# Substitutions in a minibinder against an Actinoplanes PRC-barrel domain protein

The target was a PRC-barrel domain protein from Actinoplanes.

Target sequence: MTEKAEDLGEPVAYLVLKDGVPVYAPSGDRIGTVEHVLADEPEDVFHGLLIRTSDGHRFAAGDQVAGLYENGAILTEPGERLTRPSPDLPEGRHAGALKRAWDWLVQPR

Starting binder: SKKRKALIDLLLYLKYQIYGGPYEEALNEIESIVSKMSDEEVDKTLKIIRKIVKELKEELKNQ

Predicted starting complex, target first:
Amino acid sequence: MTEKAEDLGEPVAYLVLKDGVPVYAPSGDRIGTVEHVLADEPEDVFHGLLIRTSDGHRFAAGDQVAGLYENGAILTEPGERLTRPSPDLPEGRHAGALKRAWDWLVQPR
Amino acid sequence: SKKRKALIDLLLYLKYQIYGGPYEEALNEIESIVSKMSDEEVDKTLKIIRKIVKELKEELKNQ
């Protein structure tokens, strides 16, 4: 049974969004729950939500979030259109830089 | 610290853009790496990773 996104309470800033709140598609269908709010608090930047779903985690970028509320989040897209945890990053001029940055960071110290 | 949390979140963001993988393993690995950094290393690394993430976000917008 799909849980609808009816009474989520008042809008909140990402800083006060609780882990574990439900996440809904625009249709009202429940996608999953918030596992991790990704943000850069010192720069006041909301990166997005890492969402736990029945078939793994998915990431919703900040521009894919329609609203954050006391008791949940609503996305701009259905869950199927969200990024999966996958190595299928499209090639771009920064793909190599990202890999180099990650490899540098995880080096033994 | 708020700077260390910001760095952890940036690295998680990158991890999901490059490799994915189980969240708990990625988080544990990243927390371990950041915990071993001095405050100076965190500051330097934040500046680098913020720039990389900003550029990645612009590239993704243009696809």

All structures and binding outcomes described here were predicted by computation, and none was measured experimentally.

## Trial 1: G20Y, E24N, R50H

Binder Gly20, in a loop, had no stable contact. Glu24 in helix 2 formed a salt bridge with target Arg52, near the like-charged Glu35, and Arg50 in helix 3 bridged to target Asp40 and Glu43.

Computed binding went down. Tyr20 reached target His57 and Pro85, but Asn24 was disengaged and His50 offered Asp40 only a hydrogen bond. The lost salt bridges probably outweighed the new packing.

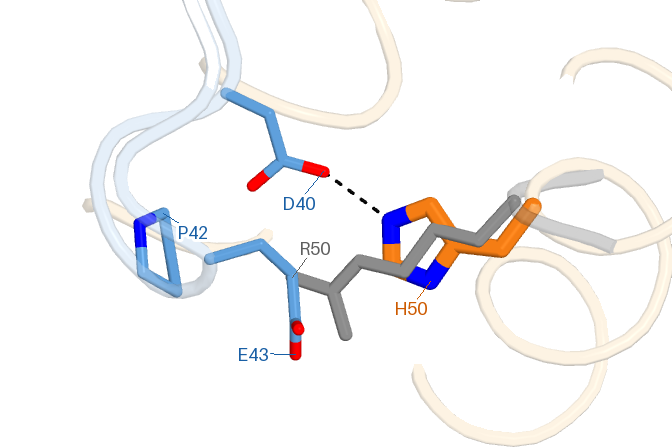
R50H near target Asp40, Pro42 and Glu43, with the old side chain gray, the new one orange and target residues blue. Only one of the repeated predictions is pictured each time, with dashes for its possible hydrogen bonds; a bond that most other predictions lack is treated as absent in the text.

## Trial 2: A6R, I33V

Binder Ala6 in helix 1 rested against target Asp40 and Pro42, while Ile33 in helix 2 touched target Val106.

The predicted loss was large, and the binder could not be placed reliably. Arginine may have crowded a site suited to alanine, but no dependable contacts were available to test this.

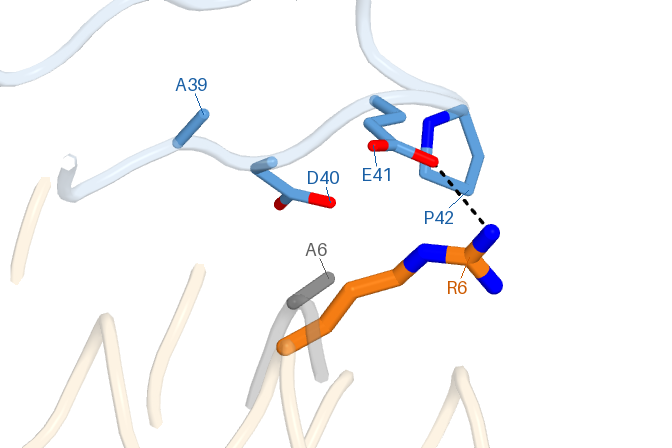
A6R beside target Ala39, Asp40, Glu41 and Pro42.

## Trial 3: D9N, E59Q

Binder Asp9 in helix 1 hydrogen-bonded to target His36 and the Ala39 backbone, and touched Leu38. Glu59 in helix 3 lay against target His94.

Neutralizing both acids lowered computed binding. Asn9 kept the same contacts and Gln59 added a hydrogen bond to His94, although binder Leu11 lost target Trp102. Negative charge may have mattered, as the contacts explained little.

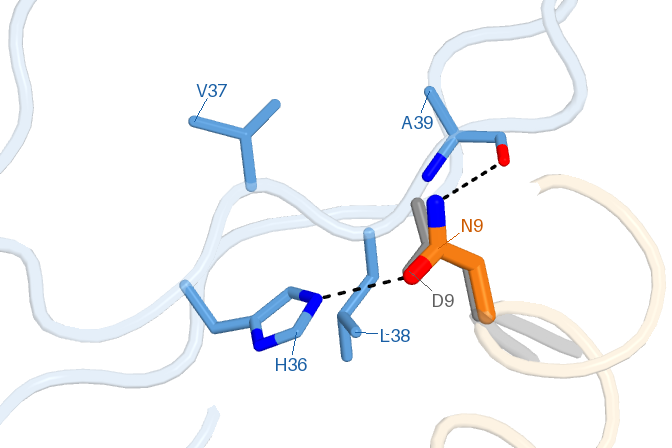
D9N with target His36, Val37, Leu38 and Ala39.

## Trial 4: L10S, I18V, M37L, T45A

In binder helix 1, Leu10 touched target His47, and Ile18 touched target Leu98 and Lys99. The binder's loop residue Met37 had no lasting partner, and Thr45 in helix 3 grazed target Leu105.

A predicted gain made this design the baseline. Ser10 hydrogen-bonded to His47, Val18 nestled among target Pro90, Ala95 and Leu98, and Ala45 met target Trp104, while Leu37 stayed peripheral. Smaller side chains may have allowed a closer fit, although no single substitution could be credited.

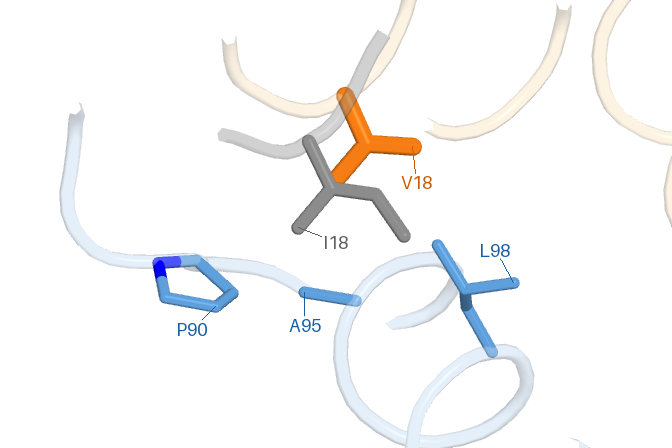
I18V near target Pro90, Ala95 and Leu98, with the old binder superimposed on the new pose.

## Trial 5: L37V, E41Y, K57Y

Binder Leu37 brushed target Leu105 and Arg109. In helix 3, Glu41 formed a salt bridge with target Arg109, and Lys57 hydrogen-bonded to target His47.

Computed binding fell below the baseline. Tyr41 still touched Arg109 but could not pair with its charge, Tyr57 left His47, and Val37 remained marginal. Removing two polar interactions was the likely cost.

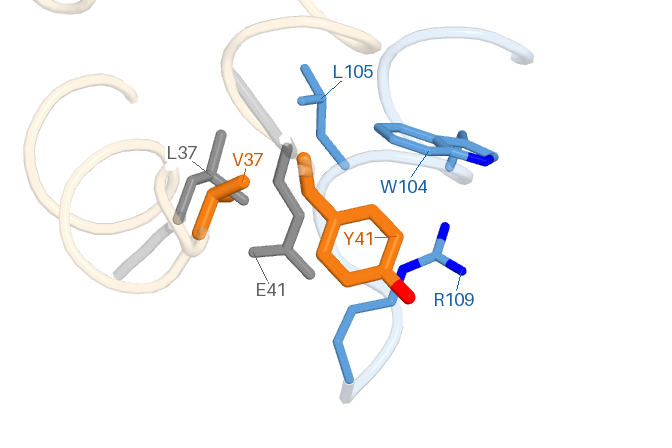
E41Y and L37V near target Trp104, Leu105 and Arg109.

## Trial 6: A6R, V53L

Binder Ala6 sat against target Asp40 and Pro42, and Val53 in helix 3 made slight contact with target His47.

The result was a large predicted loss. Arg6 formed a salt bridge with target Glu41, but binder Asp9 lost its packing against target Ala39, and Leu53 added nothing. Both designs containing A6R had fared badly, suggesting that this position needed a small residue.

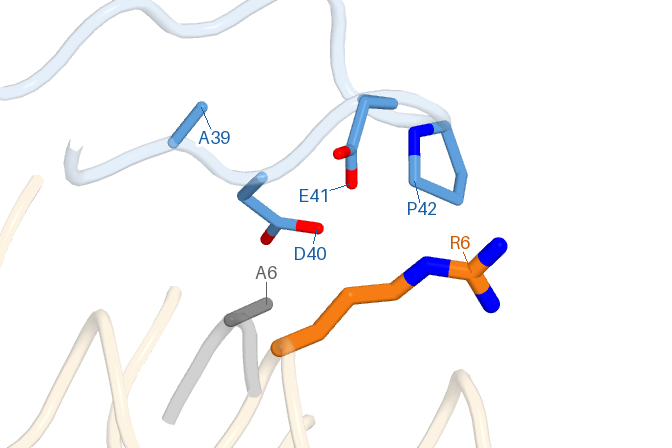
A6R with target residues Ala39 through Pro42.

## Trial 7: Y16M, L27K

Binder Tyr16 in helix 1 lay against target Leu50 and Phe59. Leu27 in helix 2 only skimmed target His36.

Computed binding was essentially unchanged, and the baseline was retained. Met16 kept both hydrophobic partners, while Lys27 had no stable contact. A flexible nonpolar chain could apparently replace the aromatic ring.

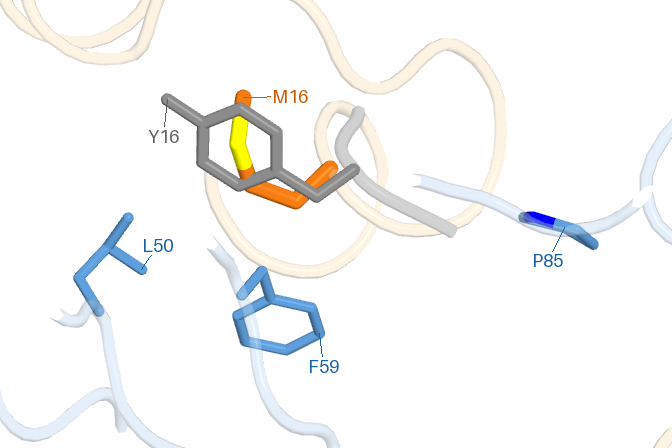
Y16M near target Leu50, Phe59 and Pro85.

## Trial 8: Y16M, K44E, I48E

Binder Tyr16 touched target Leu50 and Phe59. In helix 3, Lys44 lay against target Trp104, and Ile48 had no regular partner.

Computed binding went up, and all three substitutions were carried forward. Met16 preserved its site, Glu44 and Glu48 both contacted Trp104, and binder Lys15 and Glu29 gained interactions with target Trp102. Because Y16M had appeared in an unchanged design, the glutamates were the likelier contributors, perhaps suiting a target region that carries Arg100 and Arg109.

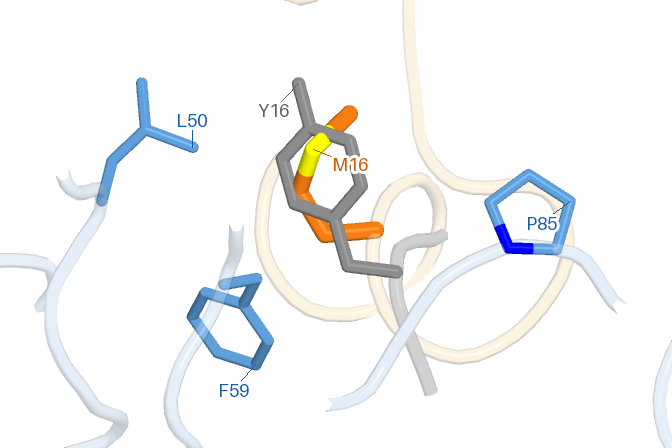
Y16M alongside target Leu50, Phe59 and Pro85.

## Trial 9: D9L, E59M

Binder Asp9 hydrogen-bonded to target His36 and the Ala39 backbone, while Glu59 lightly touched target Arg93 and His94.

Computed binding dropped sharply. Leu9 retained only target Leu38, Met59 stayed marginal, and binder Lys2 lost its salt bridge to target Glu41. Leucine's side chain cannot hydrogen-bond, which probably loosened helix 1.

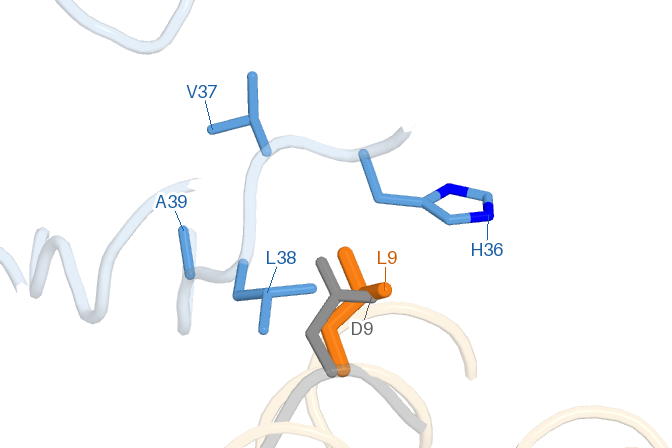
D9L facing target His36, Val37, Leu38 and Ala39.

## Trial 10: Y23F, E48R, I52H

Binder Tyr23 in helix 2 hydrogen-bonded to target His36 and touched Glu35, Leu50 and His57. Glu48 contacted target Trp104, and Ile52 in helix 3 covered target Ala97, Arg100 and Ala101.

A large predicted loss followed. Phe23 lacked the hydroxyl needed for the hydrogen bond, His52 kept only Ala101, and Arg48 still reached Trp104 with the opposite charge. Any of these could have contributed.

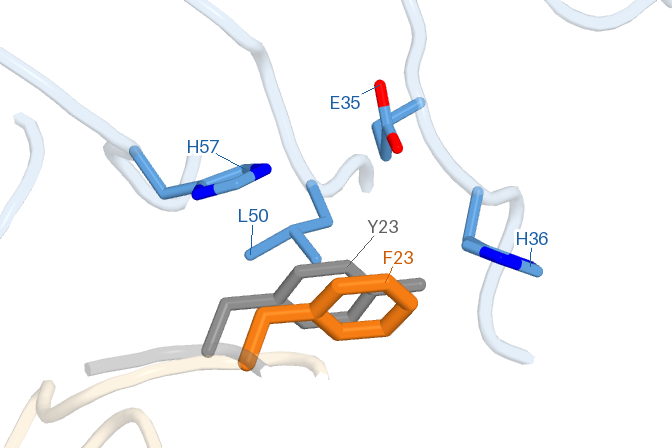
Y23F among target Glu35, His36, Leu50 and His57.

## Trial 11: K15S, G20E

Binder Lys15 in helix 1 lay across target Leu98 and Trp102, while Gly20 grazed target Pro85.

Computed binding went down. Glu20 gained target Thr83 and a hydrogen bond to the Arg84 backbone, but Ser15 scarcely reached Leu98, and binder Leu11 and Glu29 lost interactions with Trp102. Lysine's long aliphatic stem had probably helped enclose that tryptophan.

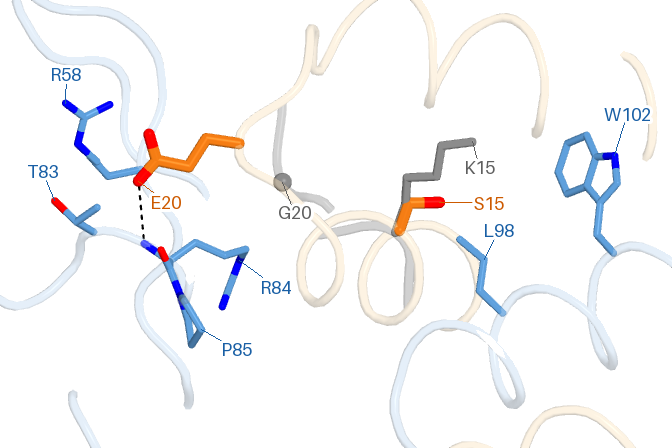
G20E and K15S with target Arg58, Thr83, Arg84, Pro85, Leu98 and Trp102.

## Trial 12: D9S, E44R, R50H

Binder Asp9 hydrogen-bonded to target His36 and Ala39, Glu44 touched target Trp104, and Arg50 paired with target Asp40 and Glu43.

The predicted loss was large. Ser9 made neither hydrogen bond, Arg44 brought positive charge close to target Arg109, and His50 again replaced the salt bridges with a hydrogen bond. Polar complementarity appeared to suffer at all three sites.

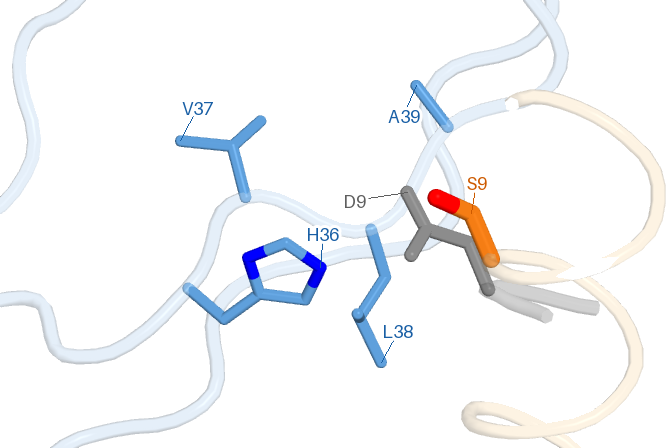
D9S near target His36, Val37, Leu38 and Ala39.

## Trial 13: Y23F, E44Q

Binder Tyr23 hydrogen-bonded to target His36 amid Glu35, Leu50 and His57, and Glu44 rested against target Trp104.

These conservative substitutions produced a predicted loss. Phe23 kept only Leu50 and His57, while Gln44 still touched Trp104. The missing hydroxyl was a plausible cause, as in trial 10, although the lost charge could also have counted.

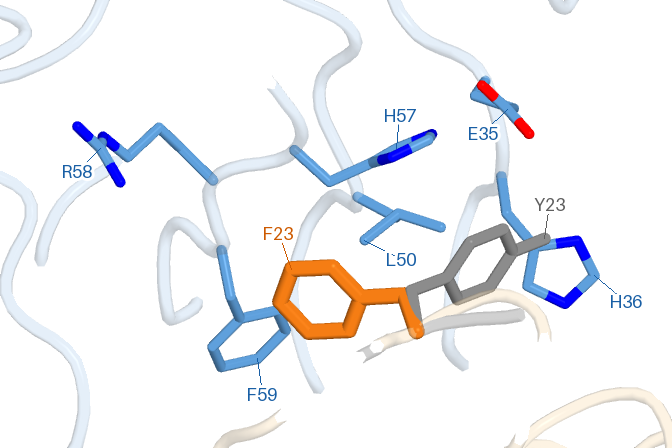
Y23F with target Glu35, His36, Leu50, His57, Arg58 and Phe59.

## Trial 14: D9I, Q17M, E41D, Q63S

Binder Asp9 hydrogen-bonded to target His36 and Ala39, and Gln17 in helix 1 touched target Phe59. Glu41 contacted target Arg109, and the terminal Gln63 hydrogen-bonded to target His94.

Computed binding fell steeply. Met17 kept Phe59 and Asp41 formed a salt bridge with Arg109, but Ile9 offered packing alone and Ser63 disengaged. Nonpolar contact at position 9 again seemed a poor exchange for hydrogen bonds.

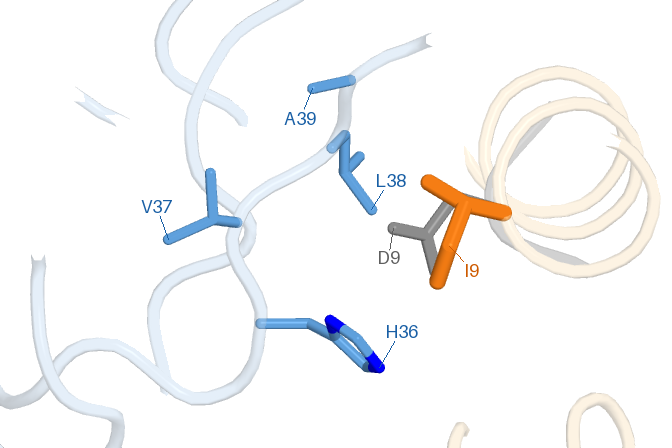
D9I against target His36, Val37, Leu38 and Ala39.

## Trial 15: K2L, E29A, K57F, L60V

Binder Lys2 in helix 1 paired with target Glu41, and Glu29 in helix 2 hydrogen-bonded to target Trp102. In helix 3, Lys57 hydrogen-bonded to target His47 and Leu60 touched target His94.

Computed binding went down substantially. Leu2 touched target Glu41 and Pro42 without a salt bridge, Ala29 and Phe57 lost their partners, and Val60 left His94. The cost was probably spread over several sites.

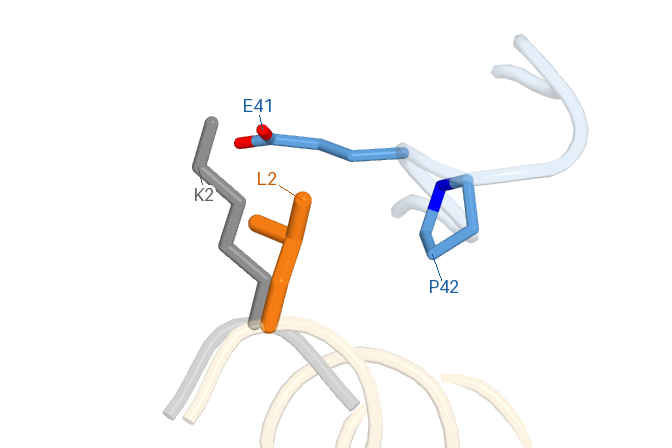
K2L next to target Glu41 and Pro42.

## Trial 16: Y19G, G20Y

In the loop after binder helix 1, Tyr19 touched target Leu98 and Gly20 grazed target Pro85.

Exchanging the two residues gave a predicted gain and a new baseline. Tyr20 lay along target Pro87, Asp88, Leu89 and Pro90 and also reached Leu98. Binder Gly19 and Gly21 each formed a backbone-to-backbone hydrogen bond with target Ser86. In trial 1, with Tyr19 still present, Tyr20 had occupied a different site, so the flexible glycine may have let the two loops fit together.

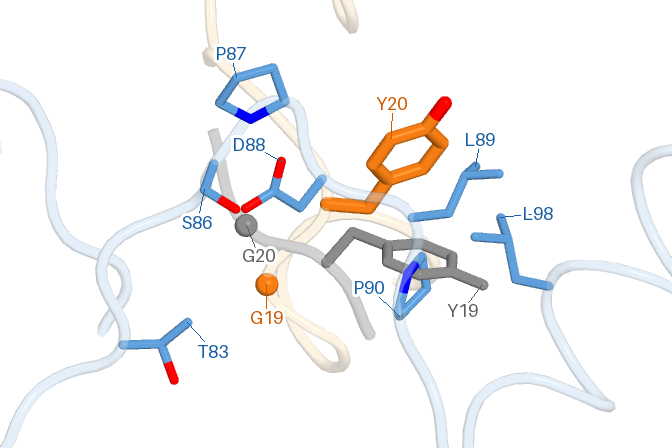
G20Y and Y19G with target Thr83, Ser86 through Pro90, and Leu98.

## Trial 17: D9E, I30K, E41R, A45S

Binder Asp9 hydrogen-bonded to target His36 and Ala39, and Ile30 in helix 2 lay against target Trp102. Glu41 brushed target Arg109, and Ala45 touched target Trp104.

There was a large predicted loss. Glu9 preserved both hydrogen bonds, and Arg41 and Ser45 added others to Trp104. However, Lys30 made only slight contact with Trp102, which binder Leu11 and Lys15 also lost. Weaker packing around this ring was a likely cause.

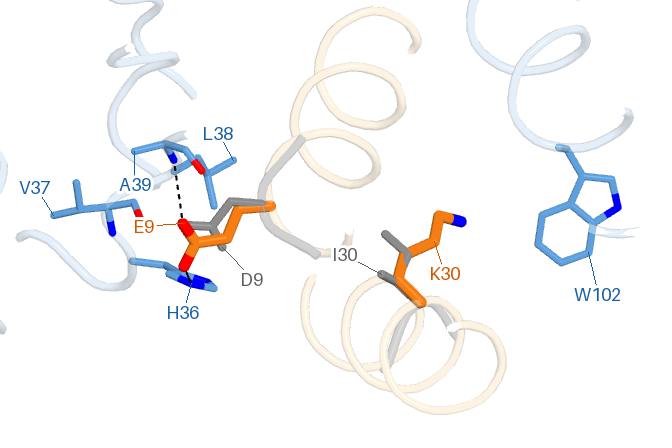
D9E and I30K with target His36 through Ala39, and Trp102.

## Trial 18: L12R, I30T

Binder Leu12 in helix 1 touched target Leu38, and Ile30 touched target Trp102.

Computed binding dropped markedly. Arg12 still reached Leu38, but binder Asp9 lost its hydrogen bond to target His36, and neither Thr30 nor binder Leu11 held Trp102. Both substituted positions apparently suited hydrophobic residues better.

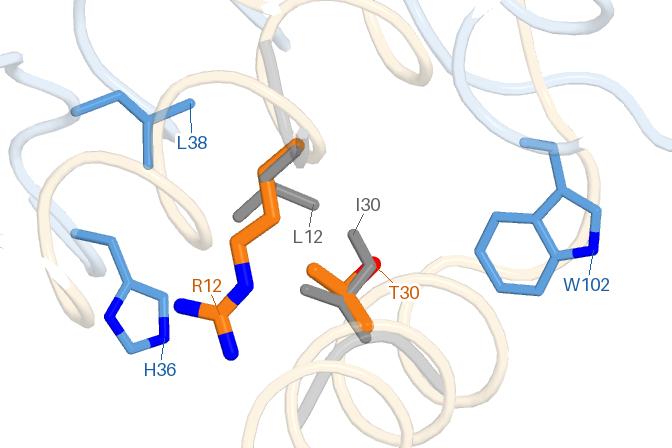
L12R and I30T near target His36, Leu38 and Trp102.

## Best design and target preferences

The best design came from trial 16 and combined L10S, Y16M, I18V, Y19G, G20Y, M37L, K44E, T45A and I48E. Its computed binding was far above that of the starting binder, and its interface was modelled with confidence.

Final binder: SKKRKALIDSLLYLKMQVGYGPYEEALNEIESIVSKLSDEEVDEALKEIRKIVKELKEELKNQ

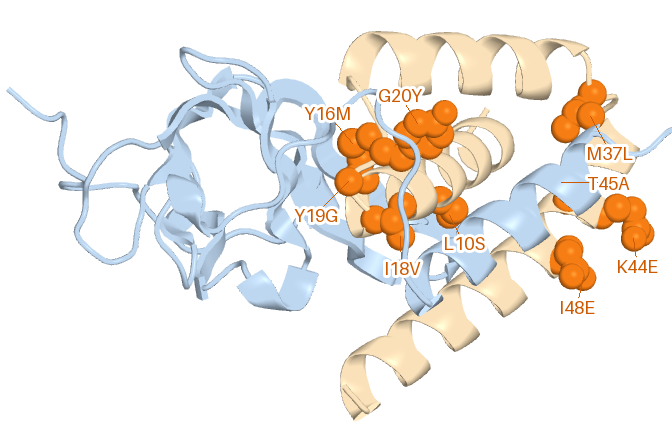
The final complex, with the target pale blue, the binder pale orange and the substituted side chains as orange spheres.

Every trial changed several residues, so preferences at individual positions remained inferences. Around target His36 to Glu43, the predictions favored a small binder Ala6, a hydrophobic Leu12, hydrogen bonds from Asp9 and Tyr23, and salt bridges from Arg50. Target His47 suited the polar binder residues Ser10 and Lys57, while target Leu50 and Phe59 accepted either methionine or tyrosine at binder position 16.

Along the target helix, the predictions favored enclosing Trp102 with binder Leu11, Lys15, Glu29 and Ile30, placing Ala45 and the acidic Glu44 and Glu48 against Trp104, and covering Ala97 to Ala101 with Ile52. The target loop from Ser86 to Pro90 was best matched by the binder's Gly19–Tyr20–Gly21 segment, which combined backbone hydrogen bonds with aromatic packing.

The predictions argued against arginine at binder positions 6, 12, 44 and 48, polar replacements for Ile30, histidine at 50, and removal of the Tyr23 hydroxyl. Every replacement of Asp9 appeared in a design with lower computed binding, even those that kept its hydrogen bonds.